# Residue replacements in a nanobody against an SCP2 domain-containing protein

The target is an SCP2 domain-containing protein from Actinomycetes, or possibly one domain of it: MTERFEAGSEQWMSALREVVEETLKGVDVTGVQVAFYEEYLNPPAHLLAHGETTLTWHVEIGEKAVAIGPGRVADPTFWIEADYEGVLRLVRALSTDPALPEIVRDLETKGRLRSFGDRSKLPPRIAAALVTMHDEIAKRTK

The starting binder is a nanobody (VHH) of 113 residues: DVQLVESGGGLVQPGGSLRLSCAASESNFFSSYAAWYRQGPGEQRELVAVIDVGLGKNYADSVKGRFTISRDNAKNMVYLLMSNLRPEDTAVYYCNRNPNGPWGQGTQVTVSS

Computed backbone of the complex, before any changes:
Amino acid sequence: MTERFEAGSEQWMSALREVVEETLKGVDVTGVQVAFYEEYLNPPAHLLAHGETTLTWHVEIGEKAVAIGPGRVADPTFWIEADYEGVLRLVRALSTDPALPEIVRDLETKGRLRSFGDRSKLPPRIAAALVTMHDEIAKRTK
Amino acid sequence: DVQLVESGGGLVQPGGSLRLSCAASESNFFSSYAAWYRQGPGEQRELVAVIDVGLGKNYADSVKGRFTISRDNAKNMVYLLMSNLRPEDTAVYYCNRNPNGPWGQGTQVTVSS
């Protein structure tokens, strides 16, 4: 049984890094330049770094390197802004969960999930990798 | 194991159109993620289109503007509308949500000049 962590905790961030790195090992990143971040609003106070008001992390995928870290990234391909409680519903759900489309619609309709940038710029192989990453982190989230 | 059945292929002249369909035996198999792949003679299988839970669509550069992926969750079906077909689109087309299989038999698309 895979150990599960509170979304946004230090341990969860370490799990996320591991998931991203493992998923991309099998992916051809030739010519890829993709960066994105996710910003979670209203997280529990214990998850916030000193002086921060949101829980934010980013991923950069390039031909030479992959980077995962806290905070935003400059000039992102896309980014999302989501309420922490709302995004937790998504992070816990596998991509095969029949409830997931309605969860997304509900959050978007209520303004608790907002997407920015242009996801259509993603190569299909990167778009597919993001789904794998989602499922793998879902298995490790409380 | 899920059974995947692709259909709608055929022989078509350049510039023609085809609509591929894919059914899965497992309910909700395509509810969040679906993809179309193709494999030409002597080539590796390549990912040509994806559709995600947010209805985001991504296409390989070689088919962008000509192919459209869509999904009908009520029927558990995914589709690929192919327009302005070219000889280089000749391939066996496969659907899936998992790049590692299992795979259906695929549907042959042949574009003859």

The site includes a target loop at S95–P98, the helical residues L100, P101 and V104, and a mostly helical stretch from R119 to V131. Numbering runs sequentially along each chain and follows no antibody scheme. All structures and effects on binding here are computed, and none has been tested experimentally.

## Trial 1: N58L

Q: If we swap in N58L, is the binder predicted to hold the target any differently?

A: Yes, it loses much of its hold. In CDR2, N58 hydrogen-bonds to the backbone of target R119 and L122 and rests against L122, P124 and A127. A leucine side chain cannot make those bonds, a likely cause, although the variant cannot be placed reliably on the target. The starting design stays.

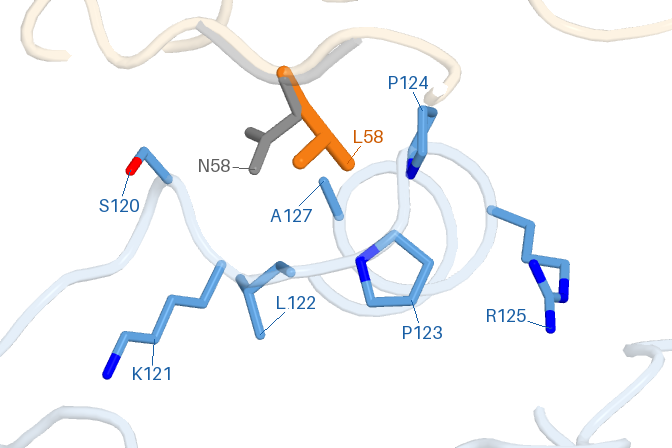
N58L laid onto the earlier pose near target L122, P124 and A127, with the old side chain gray, the new one orange and target residues blue. Throughout, dashed lines are the polar contacts of just the one model drawn; a bond that most other predictions lack is treated as absent in the text.

## Trial 2: S31T

Q: Is S31T deleterious to predicted binding?

A: Yes, so serine stays. In CDR1, S31 only grazes target T96, D97, P98 and P101. Threonine keeps the hydroxyl and adds a methyl group that might crowd this loop, but the variant's pose is uncertain and such faint contacts do not settle the cause.

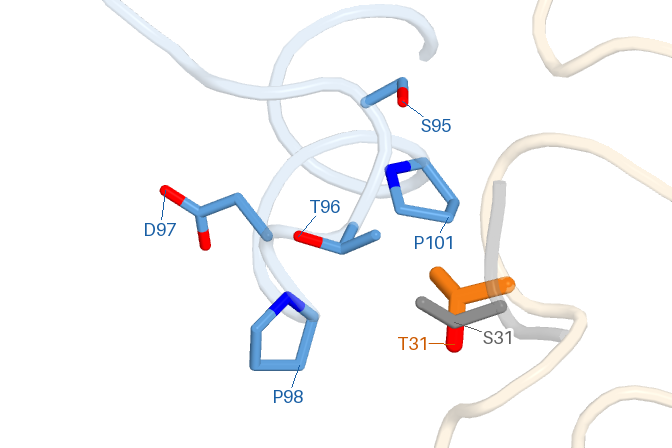
S31T beside target S95–P98 and P101.

## Trial 3: S32N

Q: Does S32N make the modelled binder stickier?

A: Yes, stickier, and this becomes the best design so far. In CDR1, S32 touches target S95 and hydrogen-bonds to its backbone. The longer asparagine keeps both interactions, adds a bond to the backbone of target D97 and reaches L100 and P101.

In CDR3, N98 gains a bond to the backbone of target A128 and contact with V131, while binder P99 meets target T96. These gains may outweigh the contacts lost by binder N28 and V53, with target P98 and V104 respectively.

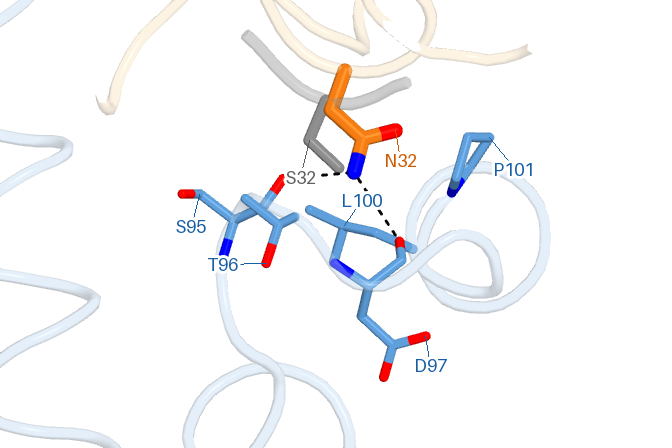
S32N with target S95, D97, L100 and P101.

## Trial 4: N58Y

Q: With N58Y swapped in, does the predicted hold change?

A: Yes, it is far weaker than that of the best design so far. Tyrosine can form hydrogen bonds, but its hydroxyl sits beyond a bulky ring, probably too far out to replace asparagine's bonds to target R119 and L122. No dependable pose confirms this. Binder N58 stays.

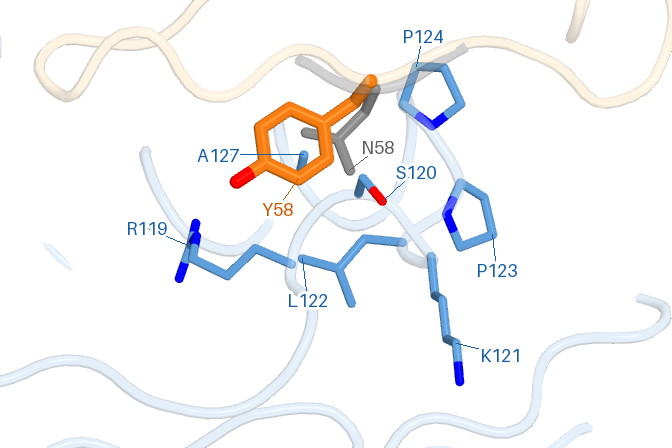
N58Y laid onto the earlier pose near target R119, L122, P124 and A127.

## Trial 5: G54L

Q: Is G54L expected to be deleterious to binding?

A: No, it is highly advantageous in the prediction and is carried forward with S32N. G54 in CDR2 has no side chain and no lasting contact with the target. Leucine lies against target V104, and its backbone hydrogen-bonds to target R119.

Binder N28 regains target P98, binder V53 regains target V104, and binder L55 reaches target A127. Meanwhile, binder N58 leaves target P124, and binder N98 loses its links to target A128 and V131. The leucine plausibly covers hydrophobic surface that glycine leaves open and helps seat CDR2.

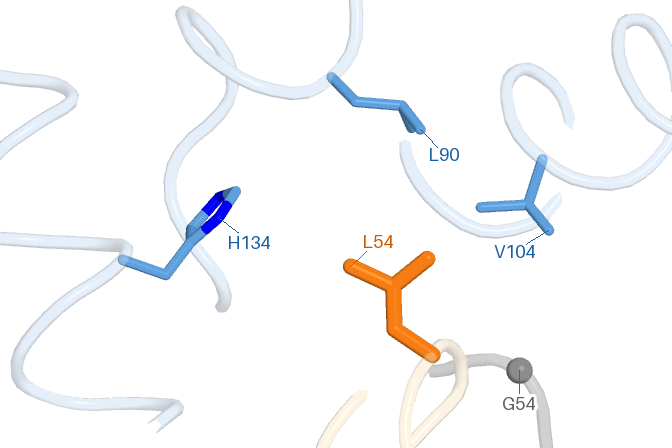
G54L with target L90, V104 and H134, the old binder laid onto the new pose.

## Trial 6: L55D

Q: Does L55D make the binder stickier in the model?

A: No, far less sticky, so S32N/G54L remains the best design so far. L55 in CDR2 nestles against target A127 and L130, whereas aspartate finds no stable partner. Among other changes, the bond from binder L54 to target R119 disappears. A short, charged side chain seems poorly suited to this nonpolar patch.

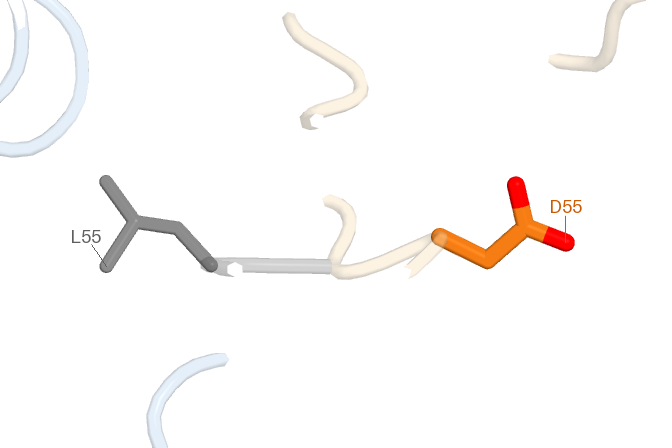
L55D, with the old binder laid onto the new pose and no target residue close enough to draw.

## Trial 7: N32F

Q: If we swap in N32F, does the modelled binder hold on differently?

A: Yes, far less well, and the replacement is dropped. Phenylalanine gives up the bonds to the backbone of target S95 and D97 and meets L90 and H134 instead. The binder shifts, separating its Y33 from target A128 and its V53 from target P101. The ring's new contacts apparently cannot make up for the lost polar attachment and altered fit.

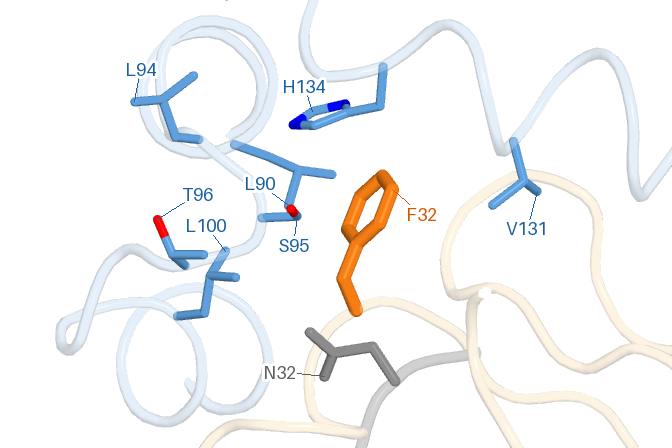
N32F among target L90, S95, L100 and H134.

## Trial 8: N58E

Q: Is N58E deleterious to computed binding?

A: Yes, severely, and binder N58 stays. Glutamate is longer, negatively charged and unable to donate hydrogen bonds from its side chain. Its pose is unresolved, but together with leucine and tyrosine it suggests that the target backbone at R119 and L122 favors a compact, neutral amide.

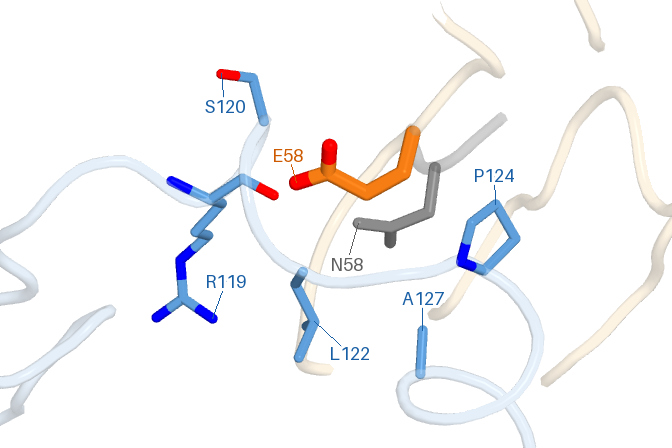
N58E with target R119, L122, P124 and A127.

## Trial 9: N32L

Q: Is N32L expected to make the binder stickier?

A: No, less sticky, though the penalty is smaller than with phenylalanine. Leucine touches target L90, S95, L100 and H134 but loses the bonds to the loop backbone. The pose moves again, and binder N28 now bonds to the backbone of target T96 and D97. A hydrogen bond from binder position 32 itself may help keep the binder in place. The leucine is not kept.

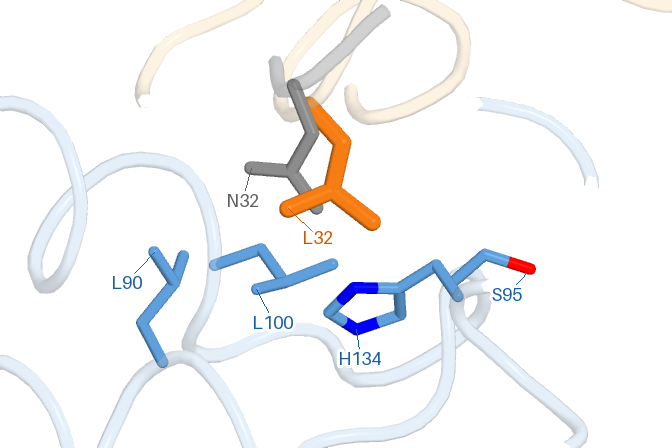
N32L with target L90, S95, L100 and H134, the old binder laid onto the new pose.

## Trial 10: L55Q

Q: Does swapping in L55Q alter the predicted hold?

A: Yes, it weakens greatly, so leucine stays. Glutamine loses the contacts with target A127 and L130, and R97 in CDR3 leaves target T96. Gains elsewhere, including a salt bridge from binder D52 to target R119, do not compensate. Since neutral glutamine and charged aspartate both fare badly, lost hydrophobic contact is the likely shared cause.

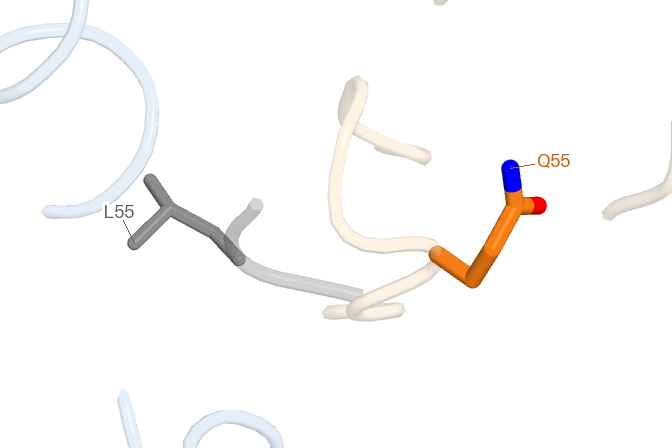
L55Q, with the old binder laid onto the new pose and no target residue within drawing range.

## Trial 11: Y33L

Q: Is Y33L predicted to be deleterious?

A: Yes, strongly, and tyrosine is retained. Y33 in CDR1 spans target A128 and V131, about a helical turn apart, while leucine reaches only V131. Hydrophobic character alone seems insufficient here, and the broad ring probably covers this helix face better.

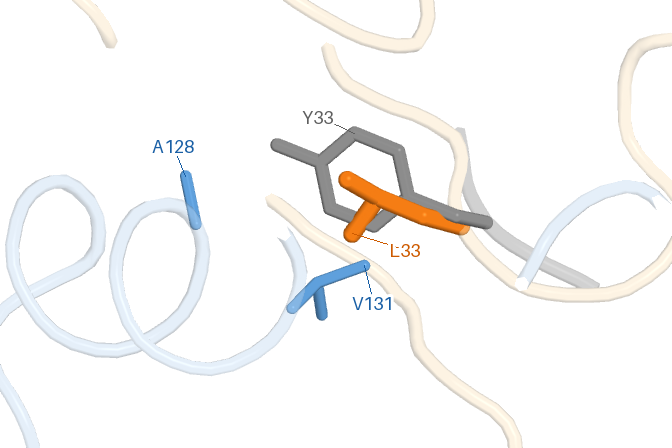
Y33L beside target A128 and V131.

## Trial 12: V50A

Q: Does V50A make the modelled binder stickier?

A: No, much less sticky, so valine stays. V50 in CDR2 touches target P124, but the smaller alanine keeps no regular contact, and binder Y33 also loses target A128. Valine's bulk may both fill space at the interface and support neighboring binder side chains.

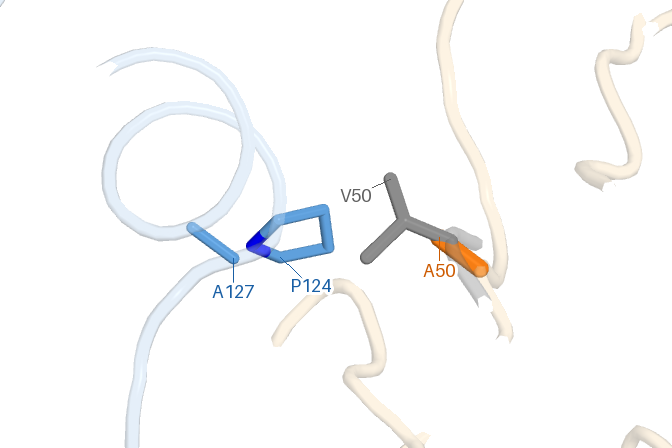
V50A near target P124 and A127.

## Trial 13: N28G

Q: If we swap in N28G, is the hold expected to differ?

A: Not really; it is about the same, and the best design so far is unchanged. Glycine removes the contact between this CDR1 position and target P98, while binder N58 regains target P124. Either the lost contact contributes little or the changes offset each other.

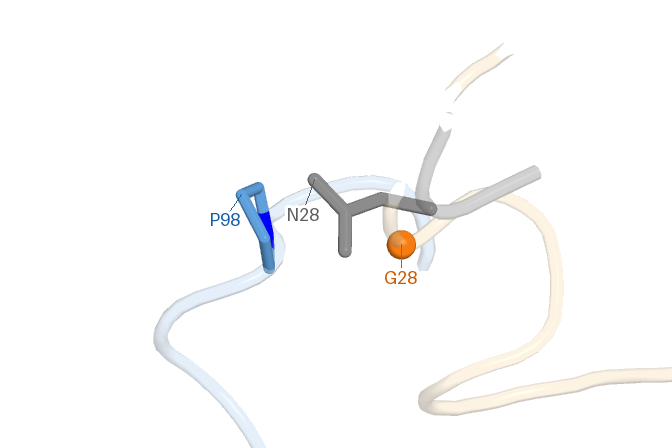
N28G beside target P98.

## Trial 14: V53L

Q: Is V53L deleterious to modelled binding?

A: Yes, by a wide margin, and it is not kept. V53 in CDR2 fits against target L100, P101 and V104. Leucine instead meets target L90, L100 and H134 in a shifted pose, and binder N32 loses its bonds to target S95 and D97. Although binder D52 gains a salt bridge to target R119, the longer, differently branched leucine appears to unsettle the overall fit.

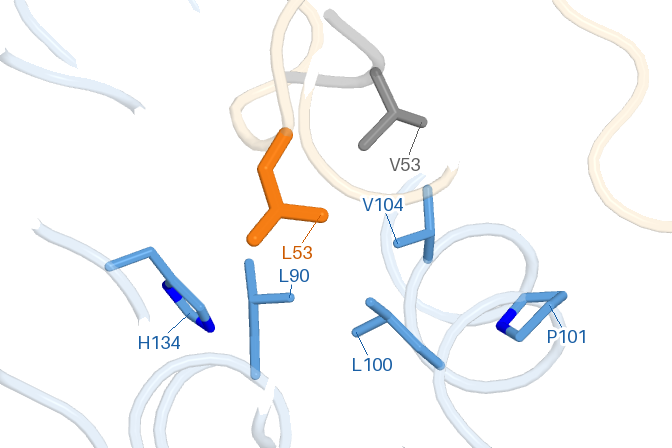
V53L among target L90, L100, P101, V104 and H134.

## Trial 15: D52E

Q: Is D52E predicted to make the binder stickier?

A: No, about equally sticky, so aspartate stays. D52 in CDR2 just brushes target V131. Glutamate carries the same charge farther out and makes fuller contact with V131, but binder Y33 loses target A128. The gain and loss may cancel.

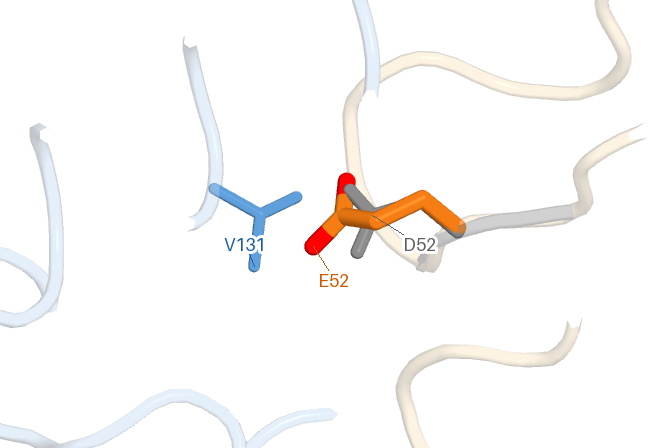
D52E beside target V131.

## Trial 16: N32S

Q: If we swap in N32S, does the computed hold change?

A: Yes, the binder holds on better, and this becomes the best design so far. The restored serine keeps its contact and backbone bond with target S95, giving up the bond to D97 and the contacts with L100 and P101. These losses do not explain the improvement.

Asparagine is favored when binder position 54 is glycine, and serine when it is leucine. The value of a replacement thus appears to depend on the rest of the interface.

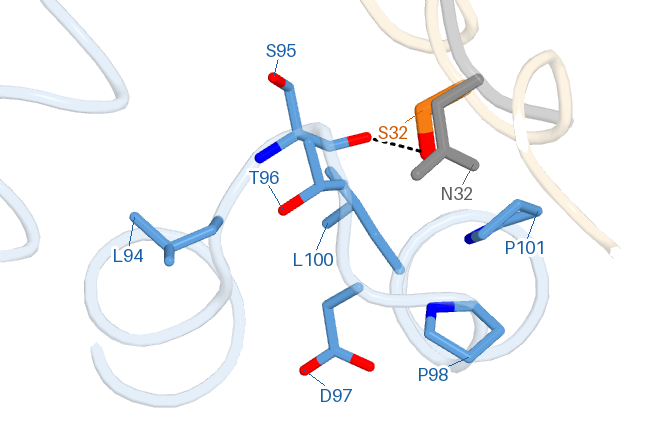
N32S with target S95, D97, L100 and P101.

## Trial 17: D52L

Q: Is D52L deleterious to predicted binding?

A: Yes, and aspartate is retained. Leucine lies against target A127 and V131, where aspartate only skims V131, but other contacts rearrange. Binder S32 moves its bond from target S95 to D97, binder L54 trades target V104 for L100, and binder Y33 loses target A128. The added hydrophobic contact may come at the expense of better placed ones.

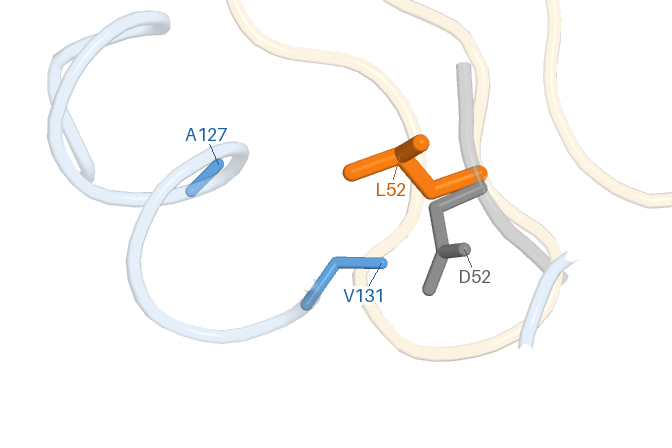
D52L beside target A127 and V131.

## The resulting design

The overall best design differs from the start only by G54L and is predicted to bind far better: DVQLVESGGGLVQPGGSLRLSCAASESNFFSSYAAWYRQGPGEQRELVAVIDVLLGKNYADSVKGRFTISRDNAKNMVYLLMSNLRPEDTAVYYCNRNPNGPWGQGTQVTVSS

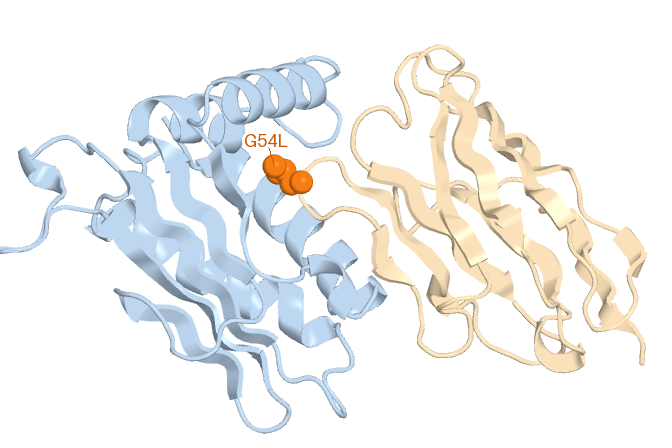
The final complex, with the target pale blue, the binder pale orange and the G54L side chain as orange spheres.

## What this target wants from a binder

The predictions favor a closely fitted hydrophobic run in CDR2. Binder V53 meets target L100, P101 and V104, binder L54 covers target L90 and V104 while its backbone bonds to R119, and binder L55 lies against target A127 and L130. They also favor the ring of binder Y33 across target A128 and V131, and valine over alanine at binder position 50. Binder L47 and R97 touch target P124 and T96 respectively, but neither is varied here.

Where binder side chains bond to the target's backbone, compact polar residues score best: N58 for target R119 and L122, and, with L54 present, S32 for target S95.

In the binder, N28G and D52E appear tolerated. The predictions argue against large hydrophobic residues at 32, aspartate or glutamine at 55, leucine at 33 or 52, and every replacement tried at 58. Even the conservative S31T and V53L are disfavored, suggesting that side-chain shape matters here along with chemical class.